The binder covers an exposed β-strand edge on a gammaproteobacterial non-heme iron oxygenase ferredoxin subunit, along with the loop leading into that strand and an adjoining arginine-rich patch. All structures and binding outcomes here are computed, not measured.

The target sequence is: MTSKTPGKKPAEPLGEFTRFCPLADVPAGTRKALKMGDSWVLVINANDRLFAVAGLCSHQAKPLLNGRVRNCRITCPVHGARFDLATGEALDLPATKPIATYDLRVVDGWIEVCL

The starting design, a 94-residue minibinder, is: QIRFEINDEEKIEEVLELIEELKKYAKPSFTKEQIRNQYEEAIKENGKTYIDIDEGDFQIIFEYEGGGVTVYQIYYDEDEEVKKIFRKLIELLQ

Structure prediction before any mutation:
Amino acid sequence: MTSKTPGKKPAEPLGEFTRFCPLADVPAGTRKALKMGDSWVLVINANDRLFAVAGLCSHQAKPLLNGRVRNCRITCPVHGARFDLATGEALDLPATKPIATYDLRVVDGWIEVCL
Amino acid sequence: QIRFEINDEEKIEEVLELIEELKKYAKPSFTKEQIRNQYEEAIKENGKTYIDIDEGDFQIIFEYEGGGVTVYQIYYDEDEEVKKIFRKLIELLQ
Repeated sequence: MTSKTPGKKPAEPLGEFTRFCPLADVPAGTRKALKMGDSWVLVINANDRLFAVAGLCSHQAKPLLNGRVRNCRITCPVHGARFDLATGEALDLPATKPIATYDLRVVDGWIEVCL
Repeated sequence: QIRFEINDEEKIEEVLELIEELKKYAKPSFTKEQIRNQYEEAIKENGKTYIDIDEGDFQIIFEYEGGGVTVYQIYYDEDEEVKKIFRKLIELLQ
């Protein structure tokens, strides 16, 4: 064993939920993008399931908002790459990196997102 | 992709009627009253409303002066009747 003791893993910071918008503003089949701090966040209601993802495609940082949502996947409108909304994983070339996904909850009729 | 801006009440109501025809083929979860309310909210917030038509989908986009954006999406399978409705929509919006 090396003489170095393994470093203590830093405690993960507790997530902080911030209000995004009222739930009623994002009915099924719709999505809403807002800037939260310095990050664009896209909340998608696909078949009464809510997802929160990065608002920019990981390929060339293009807006995902205008992308087509189908089967809980979003297609980047610039290059056609698809991403899984639950995991953020890139499903098609040219994208190879996932998009960020965020924790989401509904409290008192509001969608809240944890960046 | 073809994008049109909607900036008067008569135009949005005509679009809503064509969306009702689309419901025969692509059963969206949202209602025309929800879209109308969103349009009125966008007007109050000095926002803009666009219609995007692309192969395989139709989107109504509400942009707000504060930077937020809401999108309503209808997509469809290839169908000659749906194509006719989209041609009517394009003619209406030109």

The binder's fourth strand pairs with that edge, its V69, V71 and Q73 making backbone hydrogen bonds to target A33, R31 and G29. Each variant is built on, and compared with, the best design so far, called the incumbent.

Given Q to R at position 73 and D to A at position 77, the model expects greatly diminished binding. Binder Q73 hydrogen-bonds to target R31 and the backbone of target V69, while binder D77, in a loop, forms a salt bridge with target R70. The variant cannot be placed reliably. Adding positive charge and removing negative charge near arginines may be the cause, though the two effects cannot be separated.

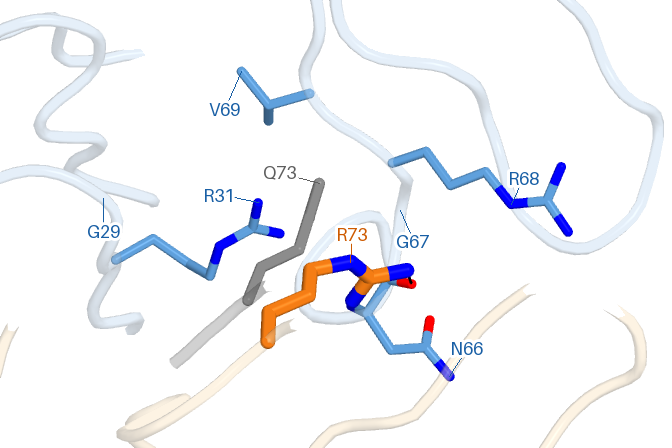
Q to R at position 73 near target G29, R31 and V69, with the old side chain gray, the new one orange and target residues blue. In every panel, a dashed line is a polar contact in that particular model; a bond that most other predictions lack is treated as absent in the text.

For predicted binding, G to S at position 68 with T to Q at position 70 is beneficial. Both lie in the fourth strand. Binder T70 hydrogen-bonds to target K32, whereas the longer glutamine lies against K32 and bonds to the backbone of target D25. Position 68 still only grazes target A33 and L34, now joined by W40. Elsewhere, binder D54 gains a salt bridge to target R68, and binder Q59 a hydrogen bond to target R31. Either substitution could be responsible, and both are carried forward.

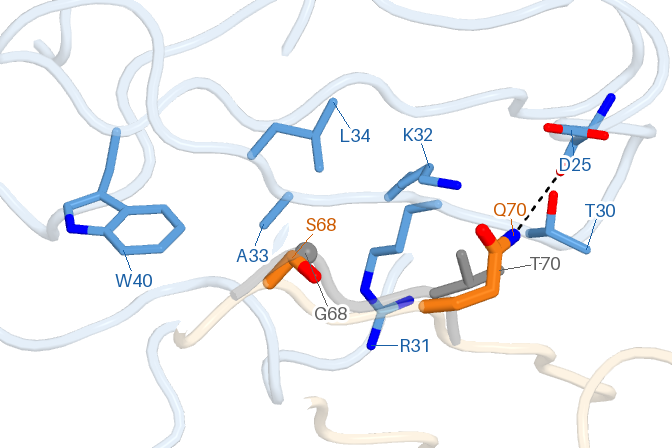
T to Q at position 70 and G to S at position 68, with target D25, K32, A33, L34 and W40.

Between the incumbent and a variant with I to M at position 61, the better predicted binder is the variant. This third-strand isoleucine hardly reaches target N66. Methionine, longer and unbranched, rests against both N66 and L65, plausibly filling a gap, and binder Q70 gains a hydrogen bond to target K32. The substitution is kept.

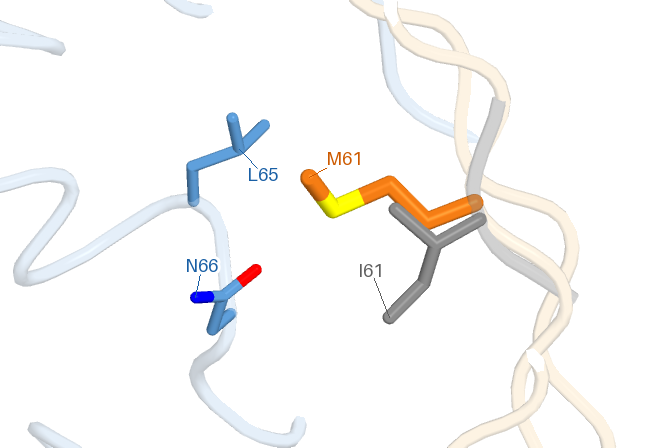
I to M at position 61, with target L65 and N66.

Once Y to F at position 72 is introduced, modelled binding becomes weaker. Either ring lies against target T30, so the local contacts do not explain the hydroxyl's value. Farther off, binder M61 loses target L65, and binder Q70 its hydrogen bond to target K32. Tyrosine stays.

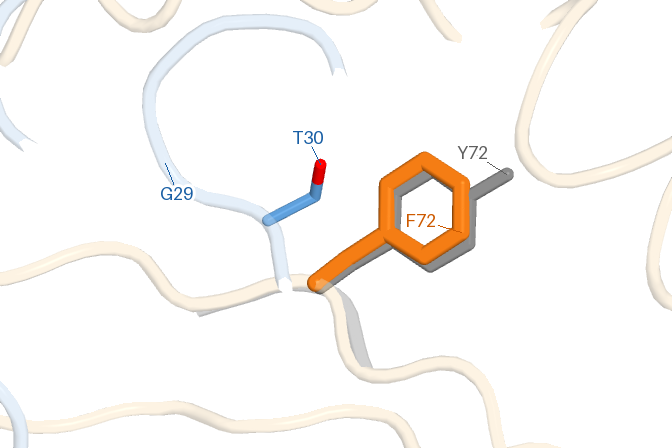
Y to F at position 72, with target G29 and T30.

Q to D at position 1 with D to Q at position 54 appears strongly detrimental to predicted binding. The salt bridge to target R68 passes from the binder's second strand to its N-terminus, although binder Q54 still hydrogen-bonds to that arginine. A charge on a mobile chain end may be a poorer anchor, but neither substitution is tested alone, and neither is kept.

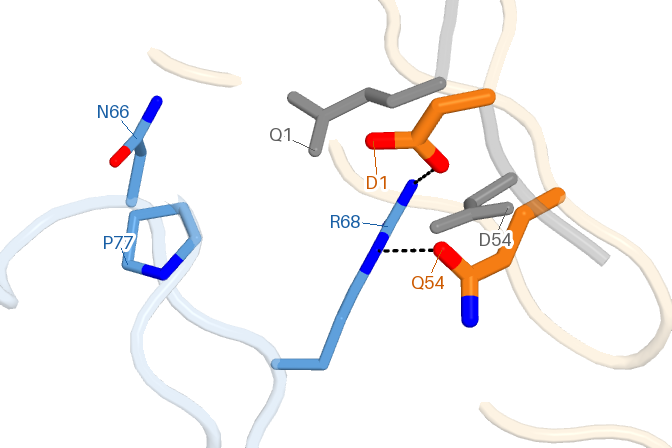
D to Q at position 54 and Q to D at position 1, with target N66, R68 and P77.

Given Q to D at position 73, expected binding is much diminished. Aspartate keeps the backbone pairing and forms a salt bridge with target R31, but loses both the hydrogen bond and the packing with target V69, probably because it is shorter. Binder Q59 also loses its bond to target R31. The incumbent stands.

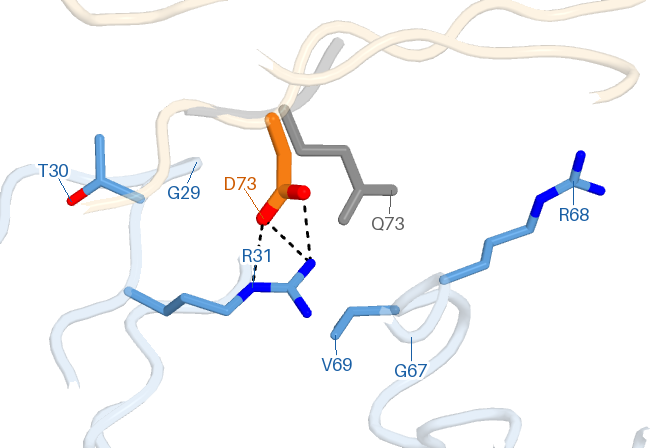
Q to D at position 73, with target G29, R31, R68 and V69.

For modelled binding, Q to W at position 70 with Y to D at position 75 is highly detrimental. No dependable pose emerges. A bulky indole may not fit where glutamine links target D25 and K32, and aspartate lacks the ring that lies along target R70. Either could account for the loss, and both are dropped.

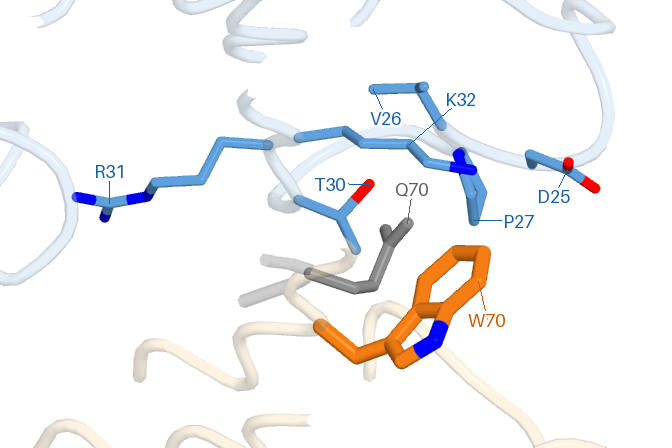
Q to W at position 70, with target D25, P27 and K32.

Of the incumbent and a variant with S to G at position 29, the model favors the variant. Serine in this binder loop simply rests against target A28, while glycine makes a backbone-to-backbone hydrogen bond with it. Glycine's conformational freedom probably lets the loop adopt the necessary geometry. Although binder M61 loses its packing with target L65, this becomes the incumbent.

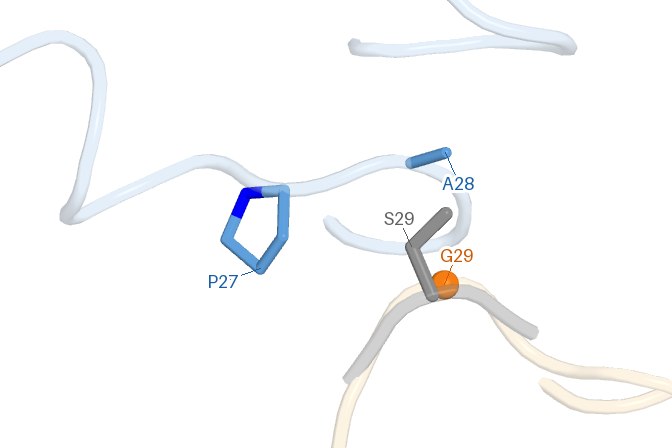
S to G at position 29, with target P27 and A28.

With Q to N at position 38, the design becomes a weaker predicted binder. Neither side chain, in the second helix, makes lasting contact with the target. Binder Q70 loses its hydrogen bond to target K32, but the contacts do not show why. Glutamine stays.

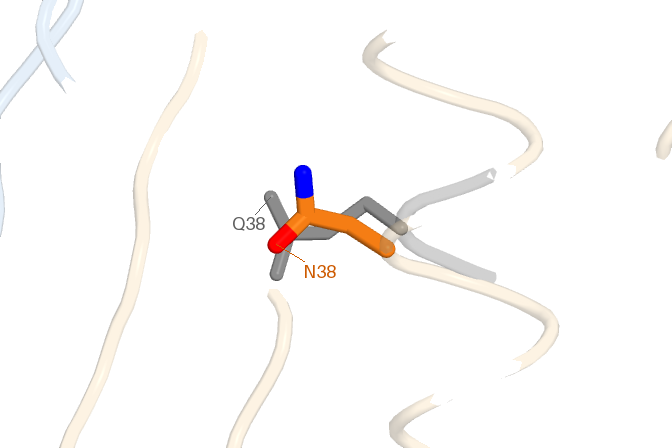
Q to N at position 38, with no target residue close enough to draw.

Q to T at position 70 appears severely detrimental to computed binding. The variant has no reliable placement, and threonine is probably too short to reach target D25 as glutamine does. Since the starting design does dock with threonine here, the cost may depend on the other substitutions now present. The reversion is discarded.

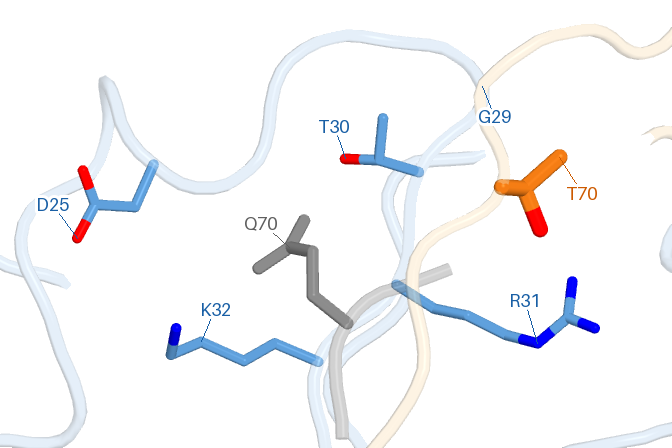
Q to T at position 70, with the variant laid onto the incumbent's pose beside target D25 and K32.

Given Y to Q at position 72, the model expects far poorer binding. The ring that covers target T30 is gone, and no convincing complex forms. Phenylalanine retains that packing at a smaller cost, which suggests that the aromatic surface helps seat the strand. Tyrosine again stays.

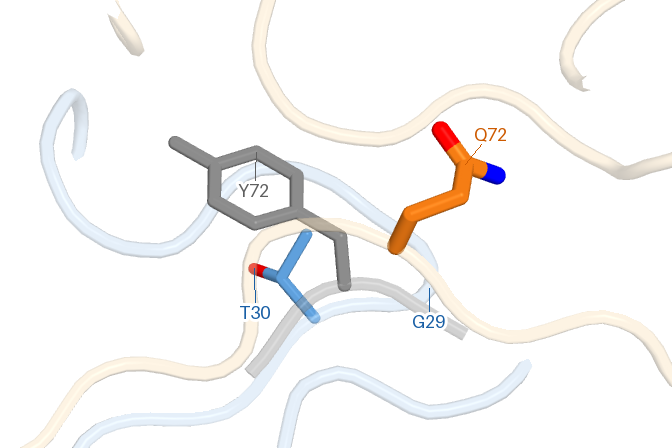
Y to Q at position 72, with target G29 and T30.

For predicted binding, Q to N at position 38 with Q to E at position 73 is very harmful. Position 38 remains out of contact. Glutamate keeps the bonds to the backbones of target G29 and V69 and forms a salt bridge with target R31, but binder Q59 and Q70 lose their hydrogen bonds to target R31 and K32. The asparagine is already unfavorable alone, so glutamate's share is uncertain. Neither is kept.

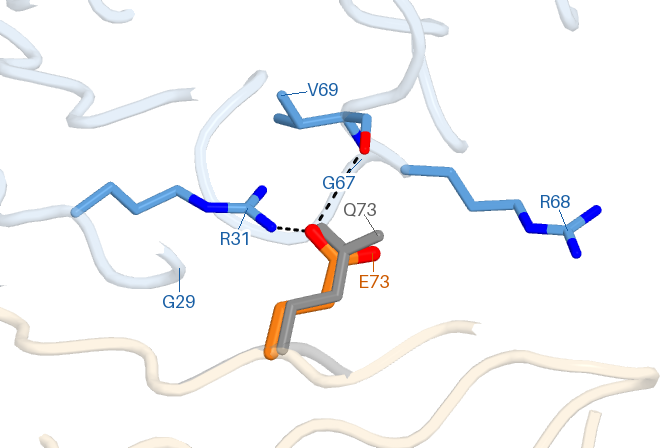
Q to E at position 73, with target G29, R31, R68 and V69.

Between the incumbent and a variant with N to K at position 37, neither is the clearly better predicted binder. This second-helix site has no stable target contact with either residue, which probably explains why the added charge is tolerated. The incumbent is retained.

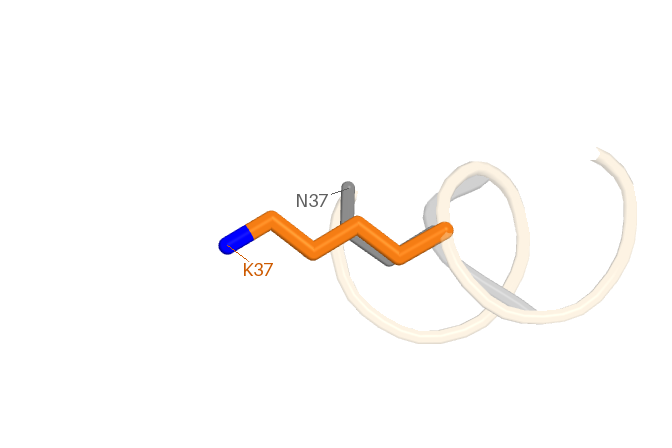
N to K at position 37, with no target residue near enough to show.

Once R to E at position 3 is introduced, modelled binding is about as tight as before. This first-strand arginine only brushes target N66, and glutamate makes no lasting contact. Binder D52 gains a salt bridge to target R68 without evident benefit, and the substitution is not adopted.

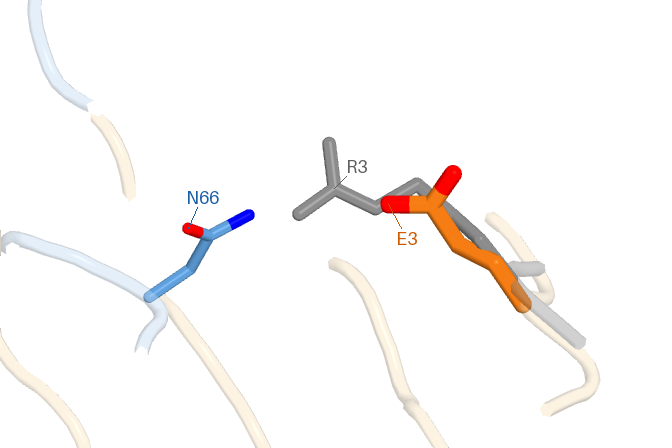
R to E at position 3, with target N66.

Q to E at position 73 with E to K at position 80 appears detrimental to predicted binding. Position 80, in the third helix, stays off the interface. Glutamate again pairs with target R31, while binder Q59 and Q70 again lose their bonds to target R31 and K32. The acid may compete with binder Q59 for the arginine, though the lysine could also contribute. Both are dropped.

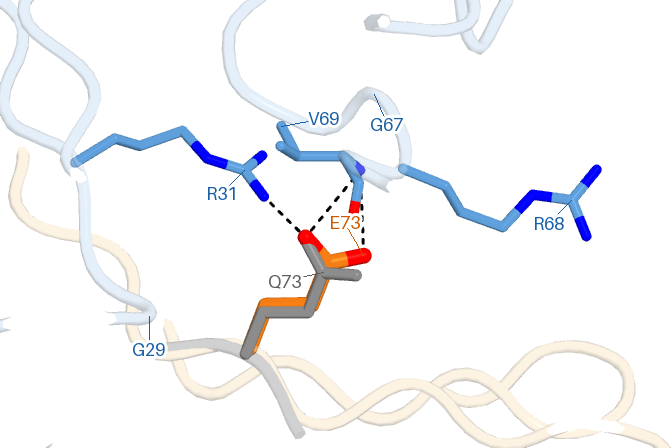
Q to E at position 73, beside target R31, G67, R68 and V69.

Given A to S at position 42 and Q to E at position 73, expected binding falls sharply. The binder shifts on the target, position 73 loses all its stable contacts, and binder Q59 no longer bonds to target R31. Position 42, in the second helix, has no persistent contact before or after, so any effect of serine is presumably indirect. Neither substitution is carried forward.

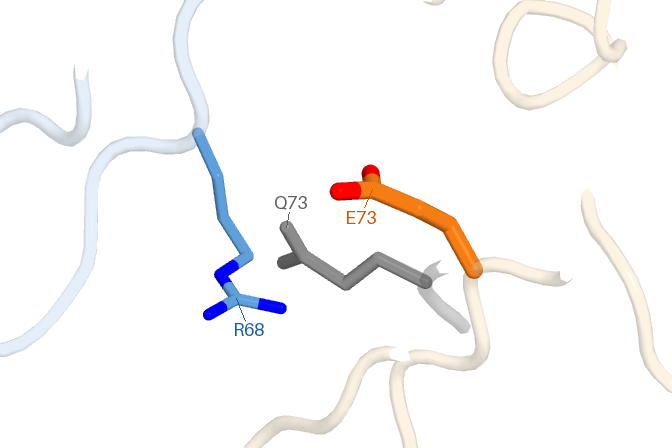
Q to E at position 73, with the incumbent laid onto the new pose near target R68.

For computed binding, R to F at position 3 is essentially neutral. The glancing contact with target N66 disappears, and binder D52 again pairs with target R68. Basic, acidic and aromatic residues fare alike, suggesting a peripheral site. The incumbent stands.

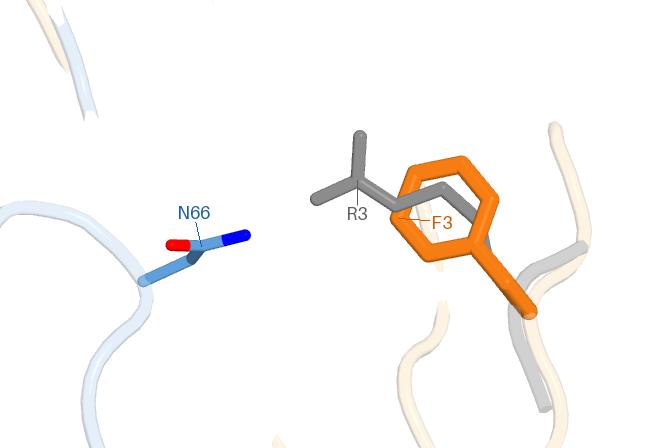
R to F at position 3, with target N66.

The best design combines S to G at position 29, I to M at position 61, G to S at position 68 and T to Q at position 70. It is predicted to bind far better than the start, with a confidently modelled interface.

Its sequence is: QIRFEINDEEKIEEVLELIEELKKYAKPGFTKEQIRNQYEEAIKENGKTYIDIDEGDFQIMFEYEGGSVQVYQIYYDEDEEVKKIFRKLIELLQ

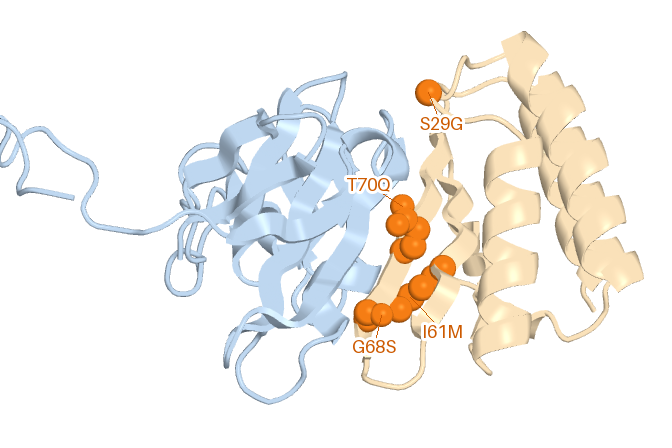
The final complex, with the target pale blue, the binder pale orange and side chains that differ from the start as orange spheres.

The predictions favor a binder strand whose positions 69, 71 and 73 pair with target A33, R31 and G29. On that strand they prefer glutamine at 70 to span target D25 and K32, tyrosine at 72 over target T30, and neutral glutamine at 73 between target R31 and V69. Around it, they favor glycine at 29 for a backbone bond to target A28 and methionine at 61 against target N66. Binder F30 covers target G29 and T30, binder D57 and Q59 engage target R68 and R31, and binder Y75 lies along target R70, although none of these is varied alone.

The predictions argue against shortening position 70, removing the ring or hydroxyl at 72, or shortening the glutamine at 38, despite its distance from the target. They also discourage charge at 73: every variant carrying one fares worse, even when it gains a salt bridge to this arginine-rich surface.